# Nanobody mutations against an amidohydrolase family protein

The target was an amidohydrolase family protein from Pseudomonadota, possibly a single domain of it: GIRGIRFNLTRPGGAGAELIKPLAERVAGLGWHVQIHMTAEGILENLPKISGLPTDLVIDHMGRIPGDMGTAHAAYAAILGLIDAGNTWVKLSGVYHESTVGPPSYSDRAAVGAAFAQAAPERMLWGSDWPHPTASRGEVPMPDDAAMMDLFASWVPRQRDRKRILVDNPAALYGF

The starting nanobody, numbered sequentially rather than by an antibody scheme, was: EVQLVESGGGLVQAGGSLRLSCVASGITIENHLMAWYRQPPGNERDWVATIFLIITAYADSVKGRFTVSRDNAKNTLYLQMNSLEPEDTATYYCWDYDGDIWGQGTLVTVSS

Here is the predicted structure of the unmutated complex.
Amino acid sequence: GIRGIRFNLTRPGGAGAELIKPLAERVAGLGWHVQIHMTAEGILENLPKISGLPTDLVIDHMGRIPGDMGTAHAAYAAILGLIDAGNTWVKLSGVYHESTVGPPSYSDRAAVGAAFAQAAPERMLWGSDWPHPTASRGEVPMPDDAAMMDLFASWVPRQRDRKRILVDNPAALYGF
Amino acid sequence: EVQLVESGGGLVQAGGSLRLSCVASGITIENHLMAWYRQPPGNERDWVATIFLIITAYADSVKGRFTVSRDNAKNTLYLQMNSLEPEDTATYYCWDYDGDIWGQGTLVTVSS
């Protein structure tokens, strides 16, 4: 069943961010979360609209922080602030978004993922950016293939943190 | 082709009521997040109301006066507007969030 509302708000000048708070208020009693896909600039512009939600908030693709800026980008600090407020989760996914280095390593974006995992492993989720219908419905992410798990392990070298990100965190967010 | 067509706008006295319709073709809107926006003369588009499944939400300026609803059999979104005020004067647009499709708009003019 449906467990949340996902907003894909990457269109330049697009409408929709103003819907986030009103809908979050309506679905909080259902235990639904809100999930957003925005650019890093979009997150900064819309920070008041996604702060203080009465639901959990899931940020897709590490906030699409550009790899060439990394943790120096203002959105990184802003997302950590949302995490500190206690309702925000970050999905370690979409490594190809805004990577200057590109394949096969995506090392610039991978460094952002590693930084998030080091800063707040208790608020990270692992997810692929593949077209998985169950992932789009907020269900527990399916394990990726061995290559994706090797990439994940390079971001999150401690097994305790990997278990937290793969098992404990989605159990806490999705209630299973 | 996918289209949203609004109708029901017009001139109405303050305190009056209107019902706007948005008929969708080329898509089925039953499970879509649908919204009404309005653009007052010379201003930006403002959000008015939203419906997703059975969940509805409203801008503060219209709460208690406007009601959004959907008839899935007719593939039609509605906006019932009661207790209209001159500040409600605007072109009203229907928006399908999922498809990022806008209607052409219908003009509502509320005279004092």

Every structure and binding outcome here came from prediction, and nothing was measured.

## CDR2 and the neighbouring loops

Round 1 introduced L53I into the starting design, which served as the template. The binder's Leu53, in CDR2, only grazed target Ile2 and Trp32. Predicted binding was essentially unchanged, and the template stayed. Ile53 still brushed Ile2, so this light contact seemed to accept either hydrophobic isomer.

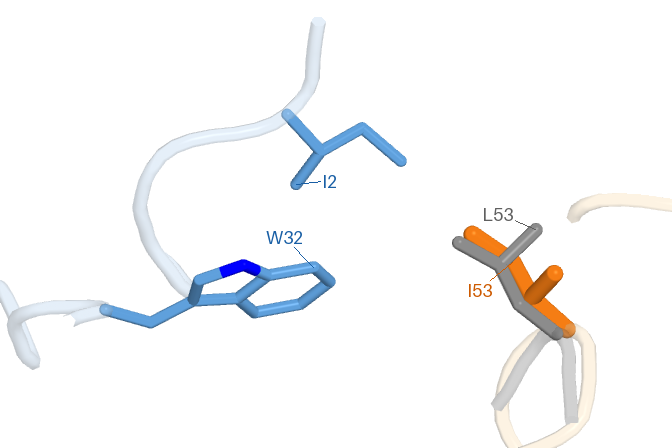
L53I is shown near target Ile2 and Trp32, with the old side chain gray, the new one orange and target residues blue. These views use one predicted model apiece and draw its polar contacts as dashes; the text follows the consensus of the predictions, so the two can differ.

Round 2 combined L33W+I55L+Y97W. The binder's Leu33 lay against target Leu23, Ile55 against Arg26 and Val27, and Tyr97 against Phe7, with a hydrogen bond to the Asn8 backbone. The combination was predicted to be severely damaging and was discarded. No reliable complex emerged. Two tryptophans may have crowded the interface, but no single mutation could be blamed.

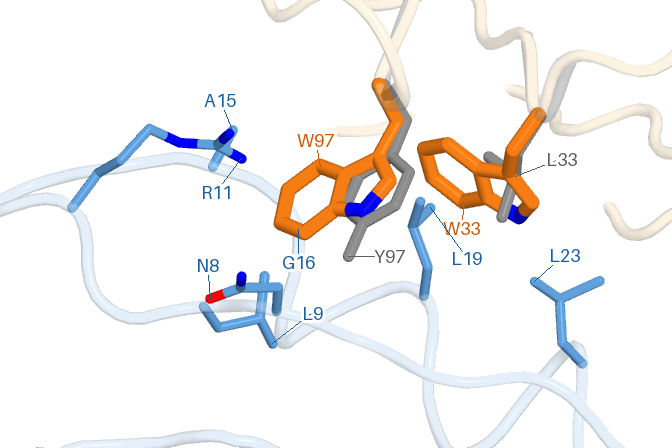
Y97W and L33W are overlaid on the earlier pose, near target Asn8, Leu9, Leu19 and Leu23.

Round 3 tested I54F at a CDR2 position with no consistent target contact. It was predicted to strengthen binding, and the variant became the template. Phe54 rested on target Leu30, suggesting that the larger ring reached a hydrophobic patch that isoleucine had missed.

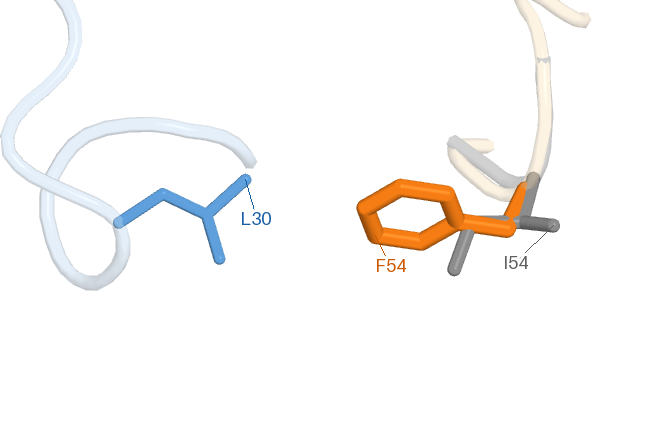
I54F is shown beside target Leu30.

In round 4, L33W+A57L+D100E altered all three CDRs. The binder's Leu33 lightly touched target Phe7, Leu19 and Leu23, Ala57 sat against Pro22, and Asp100 formed a salt bridge with Arg11. Predicted binding was sharply reduced, and the template was kept. The binding mode became uncertain. Glutamate preserved the charge, but all three side chains grew, so crowding at any of them was possible.

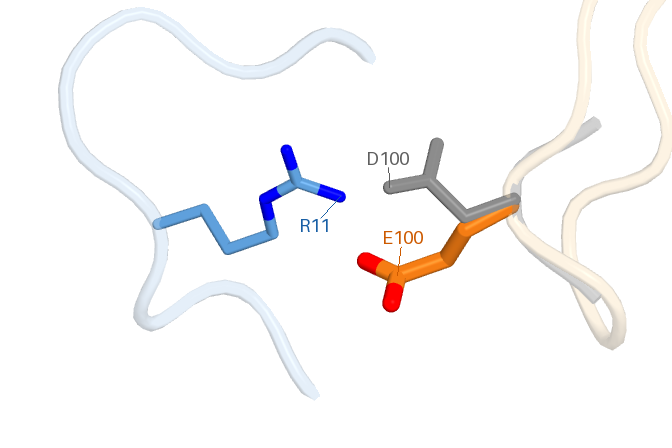
D100E is overlaid on the earlier pose beside target Arg11.

Round 5 made T56V, where the binder's Thr56 hydrogen-bonded through its backbone to target Arg26. The mutation was predicted to be tolerated, without a gain that would change the template. Val56 kept the bond, as expected for an interaction that did not use the threonine hydroxyl.

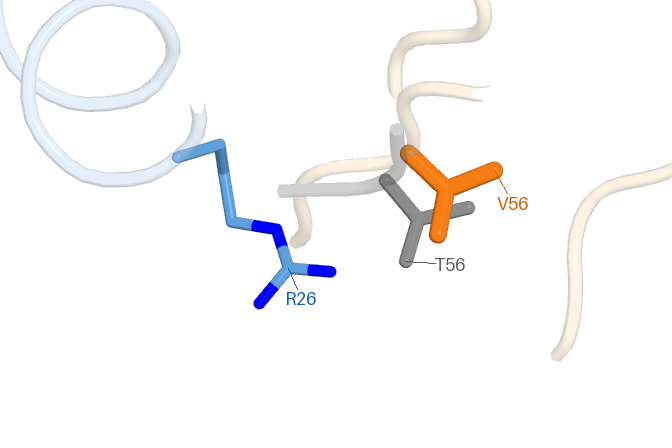
T56V is shown beside target Arg26.

## Around target Leu23 and the strand at Ile5 and Phe7

Round 6 tried T50N. The binder's Thr50 lay against Leu23 on a target helix. This mutation was predicted to weaken binding greatly and was dropped. The nanobody could not be placed with confidence. Asparagine lacks threonine's methyl group, and its polar amide probably suited the leucine surface poorly.

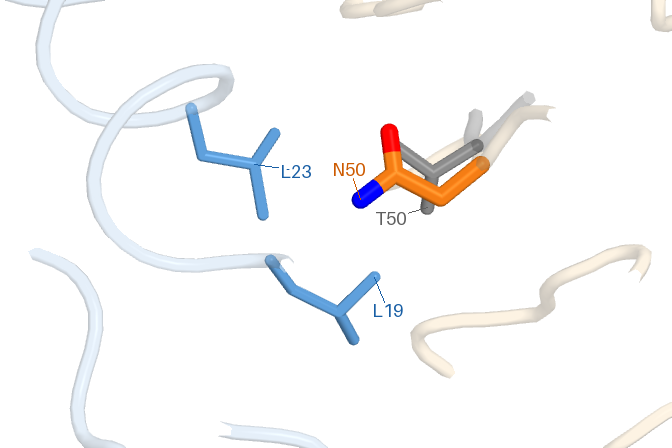
T50N is shown near target Leu19 and Leu23.

Round 7 introduced L33F alone, replacing the CDR1 leucine that skimmed target Phe7, Leu19 and Leu23. Predicted binding was greatly reduced, so Leu33 stayed. Phe33 did make contact with target Ile5 and Leu23, and those contacts did not explain the loss. Together with the two Trp33 variants, however, the result suggested that a bulky ring fitted badly here.

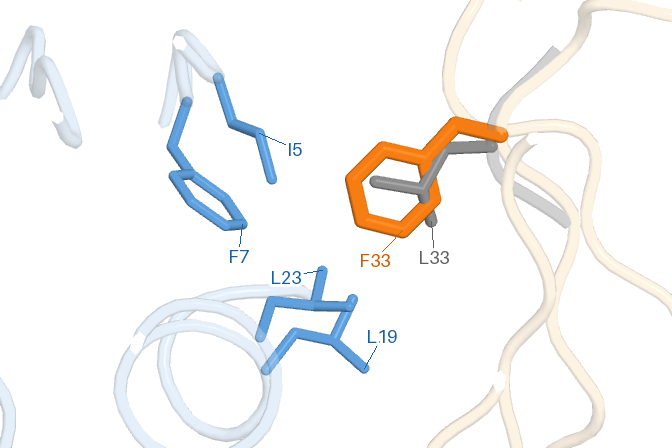
L33F is shown among target Ile5, Phe7, Leu19 and Leu23.

In round 8, Y97Q replaced the CDR3 tyrosine that leaned on target Phe7 and hydrogen-bonded to the Asn8 backbone. The change was predicted to be advantageous and entered the template. Gln97 preserved both interactions. Elsewhere, the binder's Leu33 settled against target Phe7, Tyr37 gained a hydrogen bond to the Gly16 backbone, and Phe54 met Trp32, while Ile55 lost its contact with Trp32. The slimmer side chain may have let the whole nanobody seat more snugly.

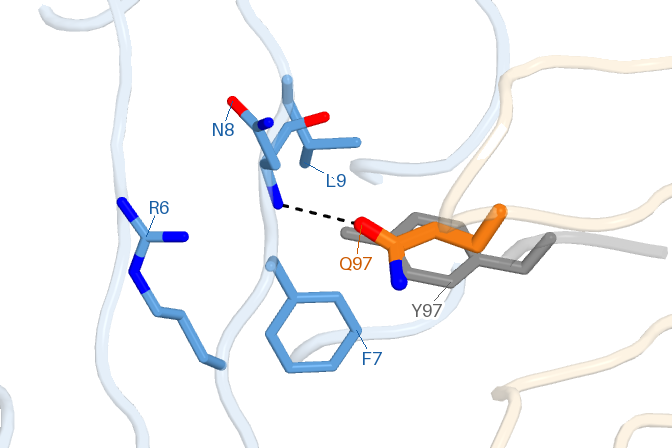
Y97Q is shown beside target Arg6, Phe7, Asn8 and Leu9.

Round 9 examined F52I, at a binder residue that contacted target Ile5 and Trp32. Predicted binding was about the same, and the template kept Phe52. Ile52 held on to Ile5 but lost Trp32, which suggested that the aromatic contact was dispensable.

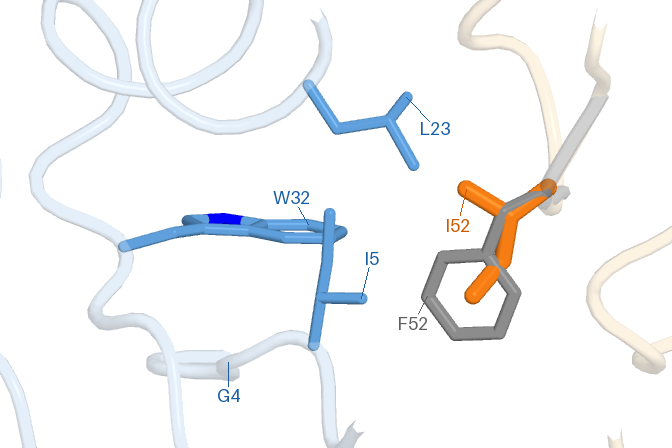
F52I is shown near target Gly4, Ile5, Leu23 and Trp32.

Round 10 brought together T50Y+F54L+Q97R. The binder's Thr50 touched target Leu19 and Leu23, Phe54 covered Leu30 and Trp32, and Gln97 engaged Phe7 and the Asn8 backbone. The set was predicted to weaken binding severely and was not kept. No dependable pose was found. Tyr50 may have been too large, Leu54 too short, or Arg97 repelled by nearby target arginines, but these effects could not be separated.

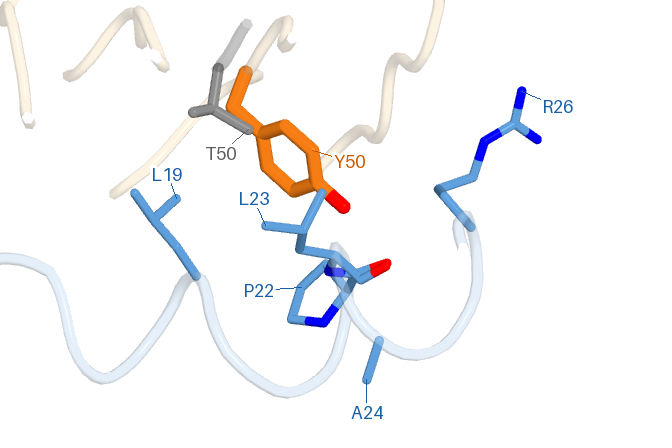
T50Y is shown near target Leu19, Pro22, Leu23 and Arg26.

Round 11 applied H32D+I55V+Q97H. The binder's His32 had no steady partner, Ile55 rested on target Arg26 and Val27, and Gln97 met Phe7 and the Asn8 backbone. Predicted binding was improved, and all three mutations passed into the template. Asp32 made no lasting contact, while Val55 kept the same partners. His97 retained the Phe7 contact and the hydrogen bond, and also nestled against target Asn8. A compact polar ring plausibly suited that spot, although none of the three mutations was tested alone.

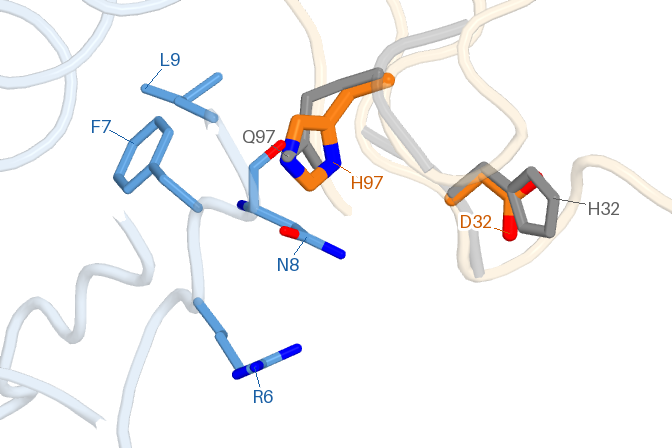
Q97H and H32D are shown with target Arg6, Phe7, Asn8 and Leu9.

Round 12 tested A35L+F52Y+A57D. The binder's Ala35 grazed target Leu19, Phe52 lay on Ile5 and Trp32, and Ala57 abutted Pro22. These mutations were predicted to be highly damaging together, so the template stood. The complex could not be modelled reliably. Added bulk at position 35, or a hydroxyl or charge against nonpolar target residues, could each have contributed.

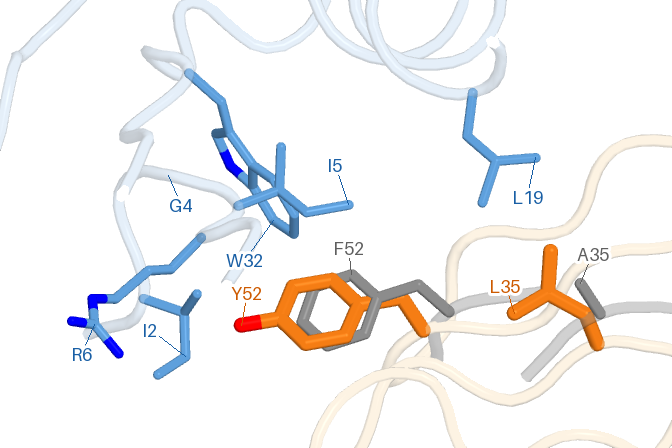
F52Y and A35L are shown near target Ile5, Leu19 and Trp32.

## The rim and the CDR3 contacts

Round 13 made E30A in CDR1, where the binder's Glu30 had no regular contact with the target. Predicted binding was effectively unchanged, and the mutation was not carried forward. Ala30 also stayed clear of the target, so the lost charge apparently mattered little.

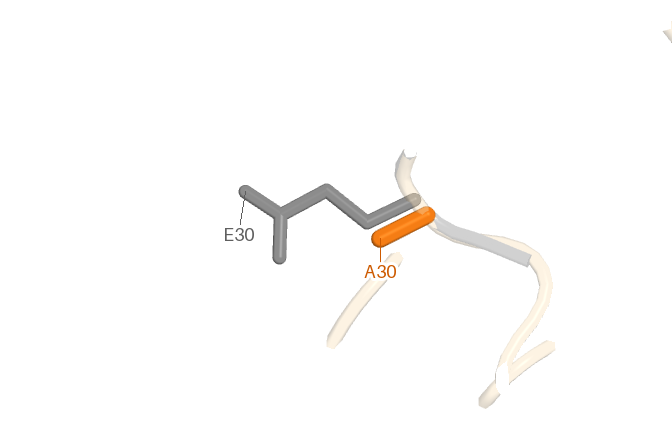
E30A is shown with no target residue close enough to be drawn.

In round 14, L53R replaced a binder leucine that now sat against target Ile2. It was predicted to weaken binding drastically, and Leu53 was retained. No convincing pose remained. Since isoleucine had been tolerated here, the likely difficulty was placing a long, charged side chain against a hydrophobic patch.

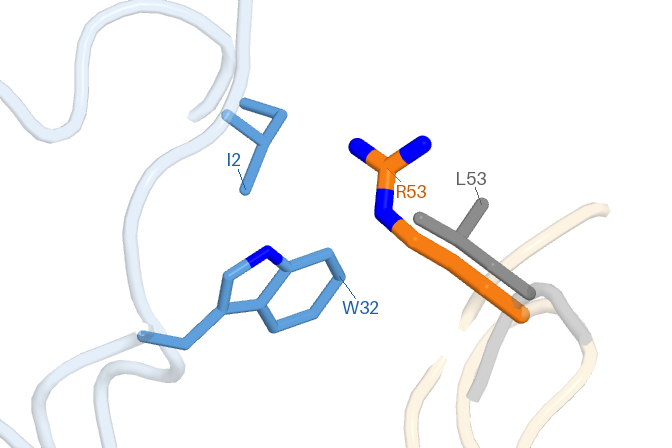
L53R is shown near target Ile2 and Trp32.

Round 15 joined E30A+F52I+G99N. The binder's Glu30 and Gly99 lacked steady partners, while Phe52 touched target Ile5 and Trp32. The trio was predicted to be tolerated but brought no clear gain, leaving the template as it was. Ala30 and Asn99 made no persistent contacts, and Ile52 again kept only Ile5, consistent with the earlier single mutations at positions 30 and 52.

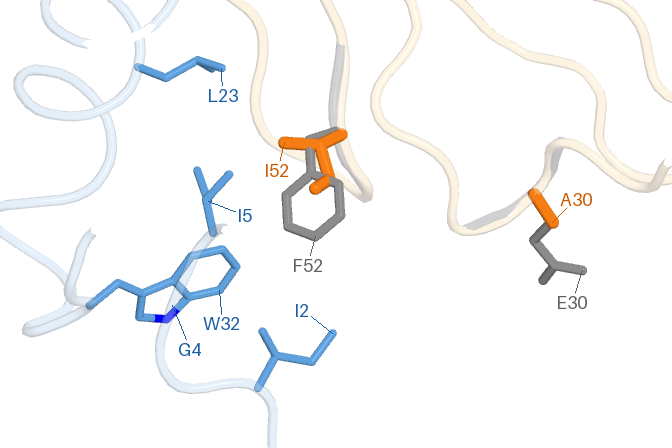
F52I and E30A are shown with target Ile2, Ile5, Leu23 and Trp32.

Round 16 combined F54K+W95M+D100Q. The binder's Phe54 rested on target Leu30 and Trp32, Trp95 covered Ala15 and Gly16, and Asp100 lay against Arg11 in a salt bridge. Predicted binding was heavily reduced, and the variant was set aside. Its placement on the target was uncertain. Losing two aromatic surfaces and a charge pair at once was a plausible cause, though each one's share was unknown.

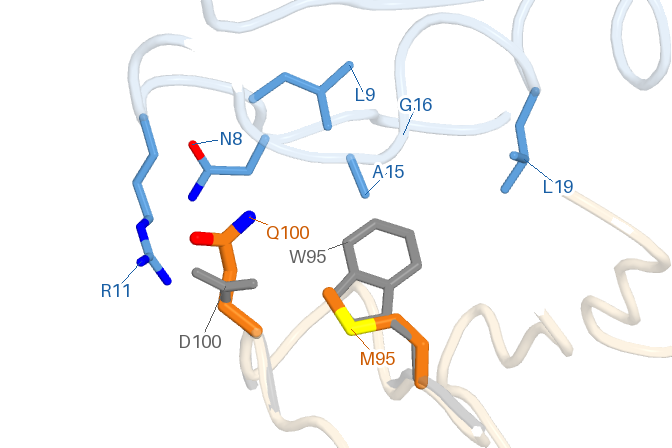
W95M and D100Q are overlaid on the earlier pose, near target Arg11, Ala15 and Gly16.

## The whole interface

The best design was the template from round 11, which differed from the start by H32D+I54F+I55V+Y97H. It had a confidently modelled interface and was predicted to bind far better than the starting nanobody.

Its sequence was: EVQLVESGGGLVQAGGSLRLSCVASGITIENDLMAWYRQPPGNERDWVATIFLFVTAYADSVKGRFTVSRDNAKNTLYLQMNSLEPEDTATYYCWDHDGDIWGQGTLVTVSS

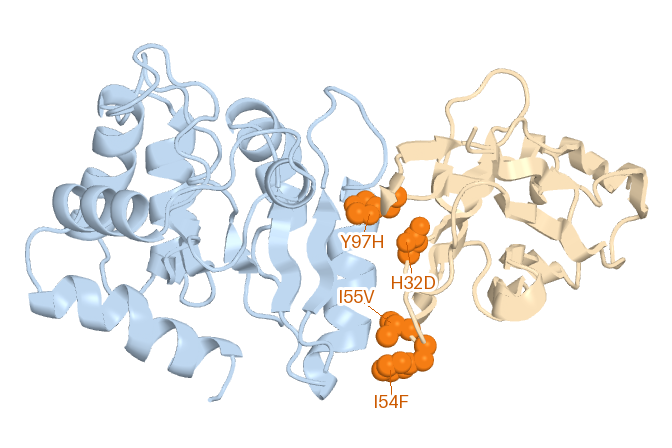
The final complex is shown with the target pale blue, the binder pale orange and the side chains that differ from the start as orange spheres.

The predictions favored a largely hydrophobic binder face with carefully sized side chains. Against the target helix, modest residues served well: Leu33 and Thr50 at Leu23, Ala57 at Pro22, and Val55 at Arg26 and Val27, with the backbone of binder residue 56 also bonding to Arg26. Nearby, the favored choices were phenylalanine at binder position 54 for target Leu30 and Trp32, phenylalanine or isoleucine at 52 for Ile5, and leucine or isoleucine at 53 for Ile2. Position 97 did best with glutamine or histidine, able to lie against target Phe7 while hydrogen-bonding to the Asn8 backbone.

Other contacts persisted from the start, though none was tested alone. The binder's Tyr37 hydrogen-bonded to target Glu18, Trp47 covered Glu18, Leu19 and Pro22, Trp95 and Trp102 flanked Ala15, and Asp100 paired with Arg11. The predictions argued most directly against a bulky aromatic at binder position 33, a polar amide at 50 and a long, charged side chain at 53.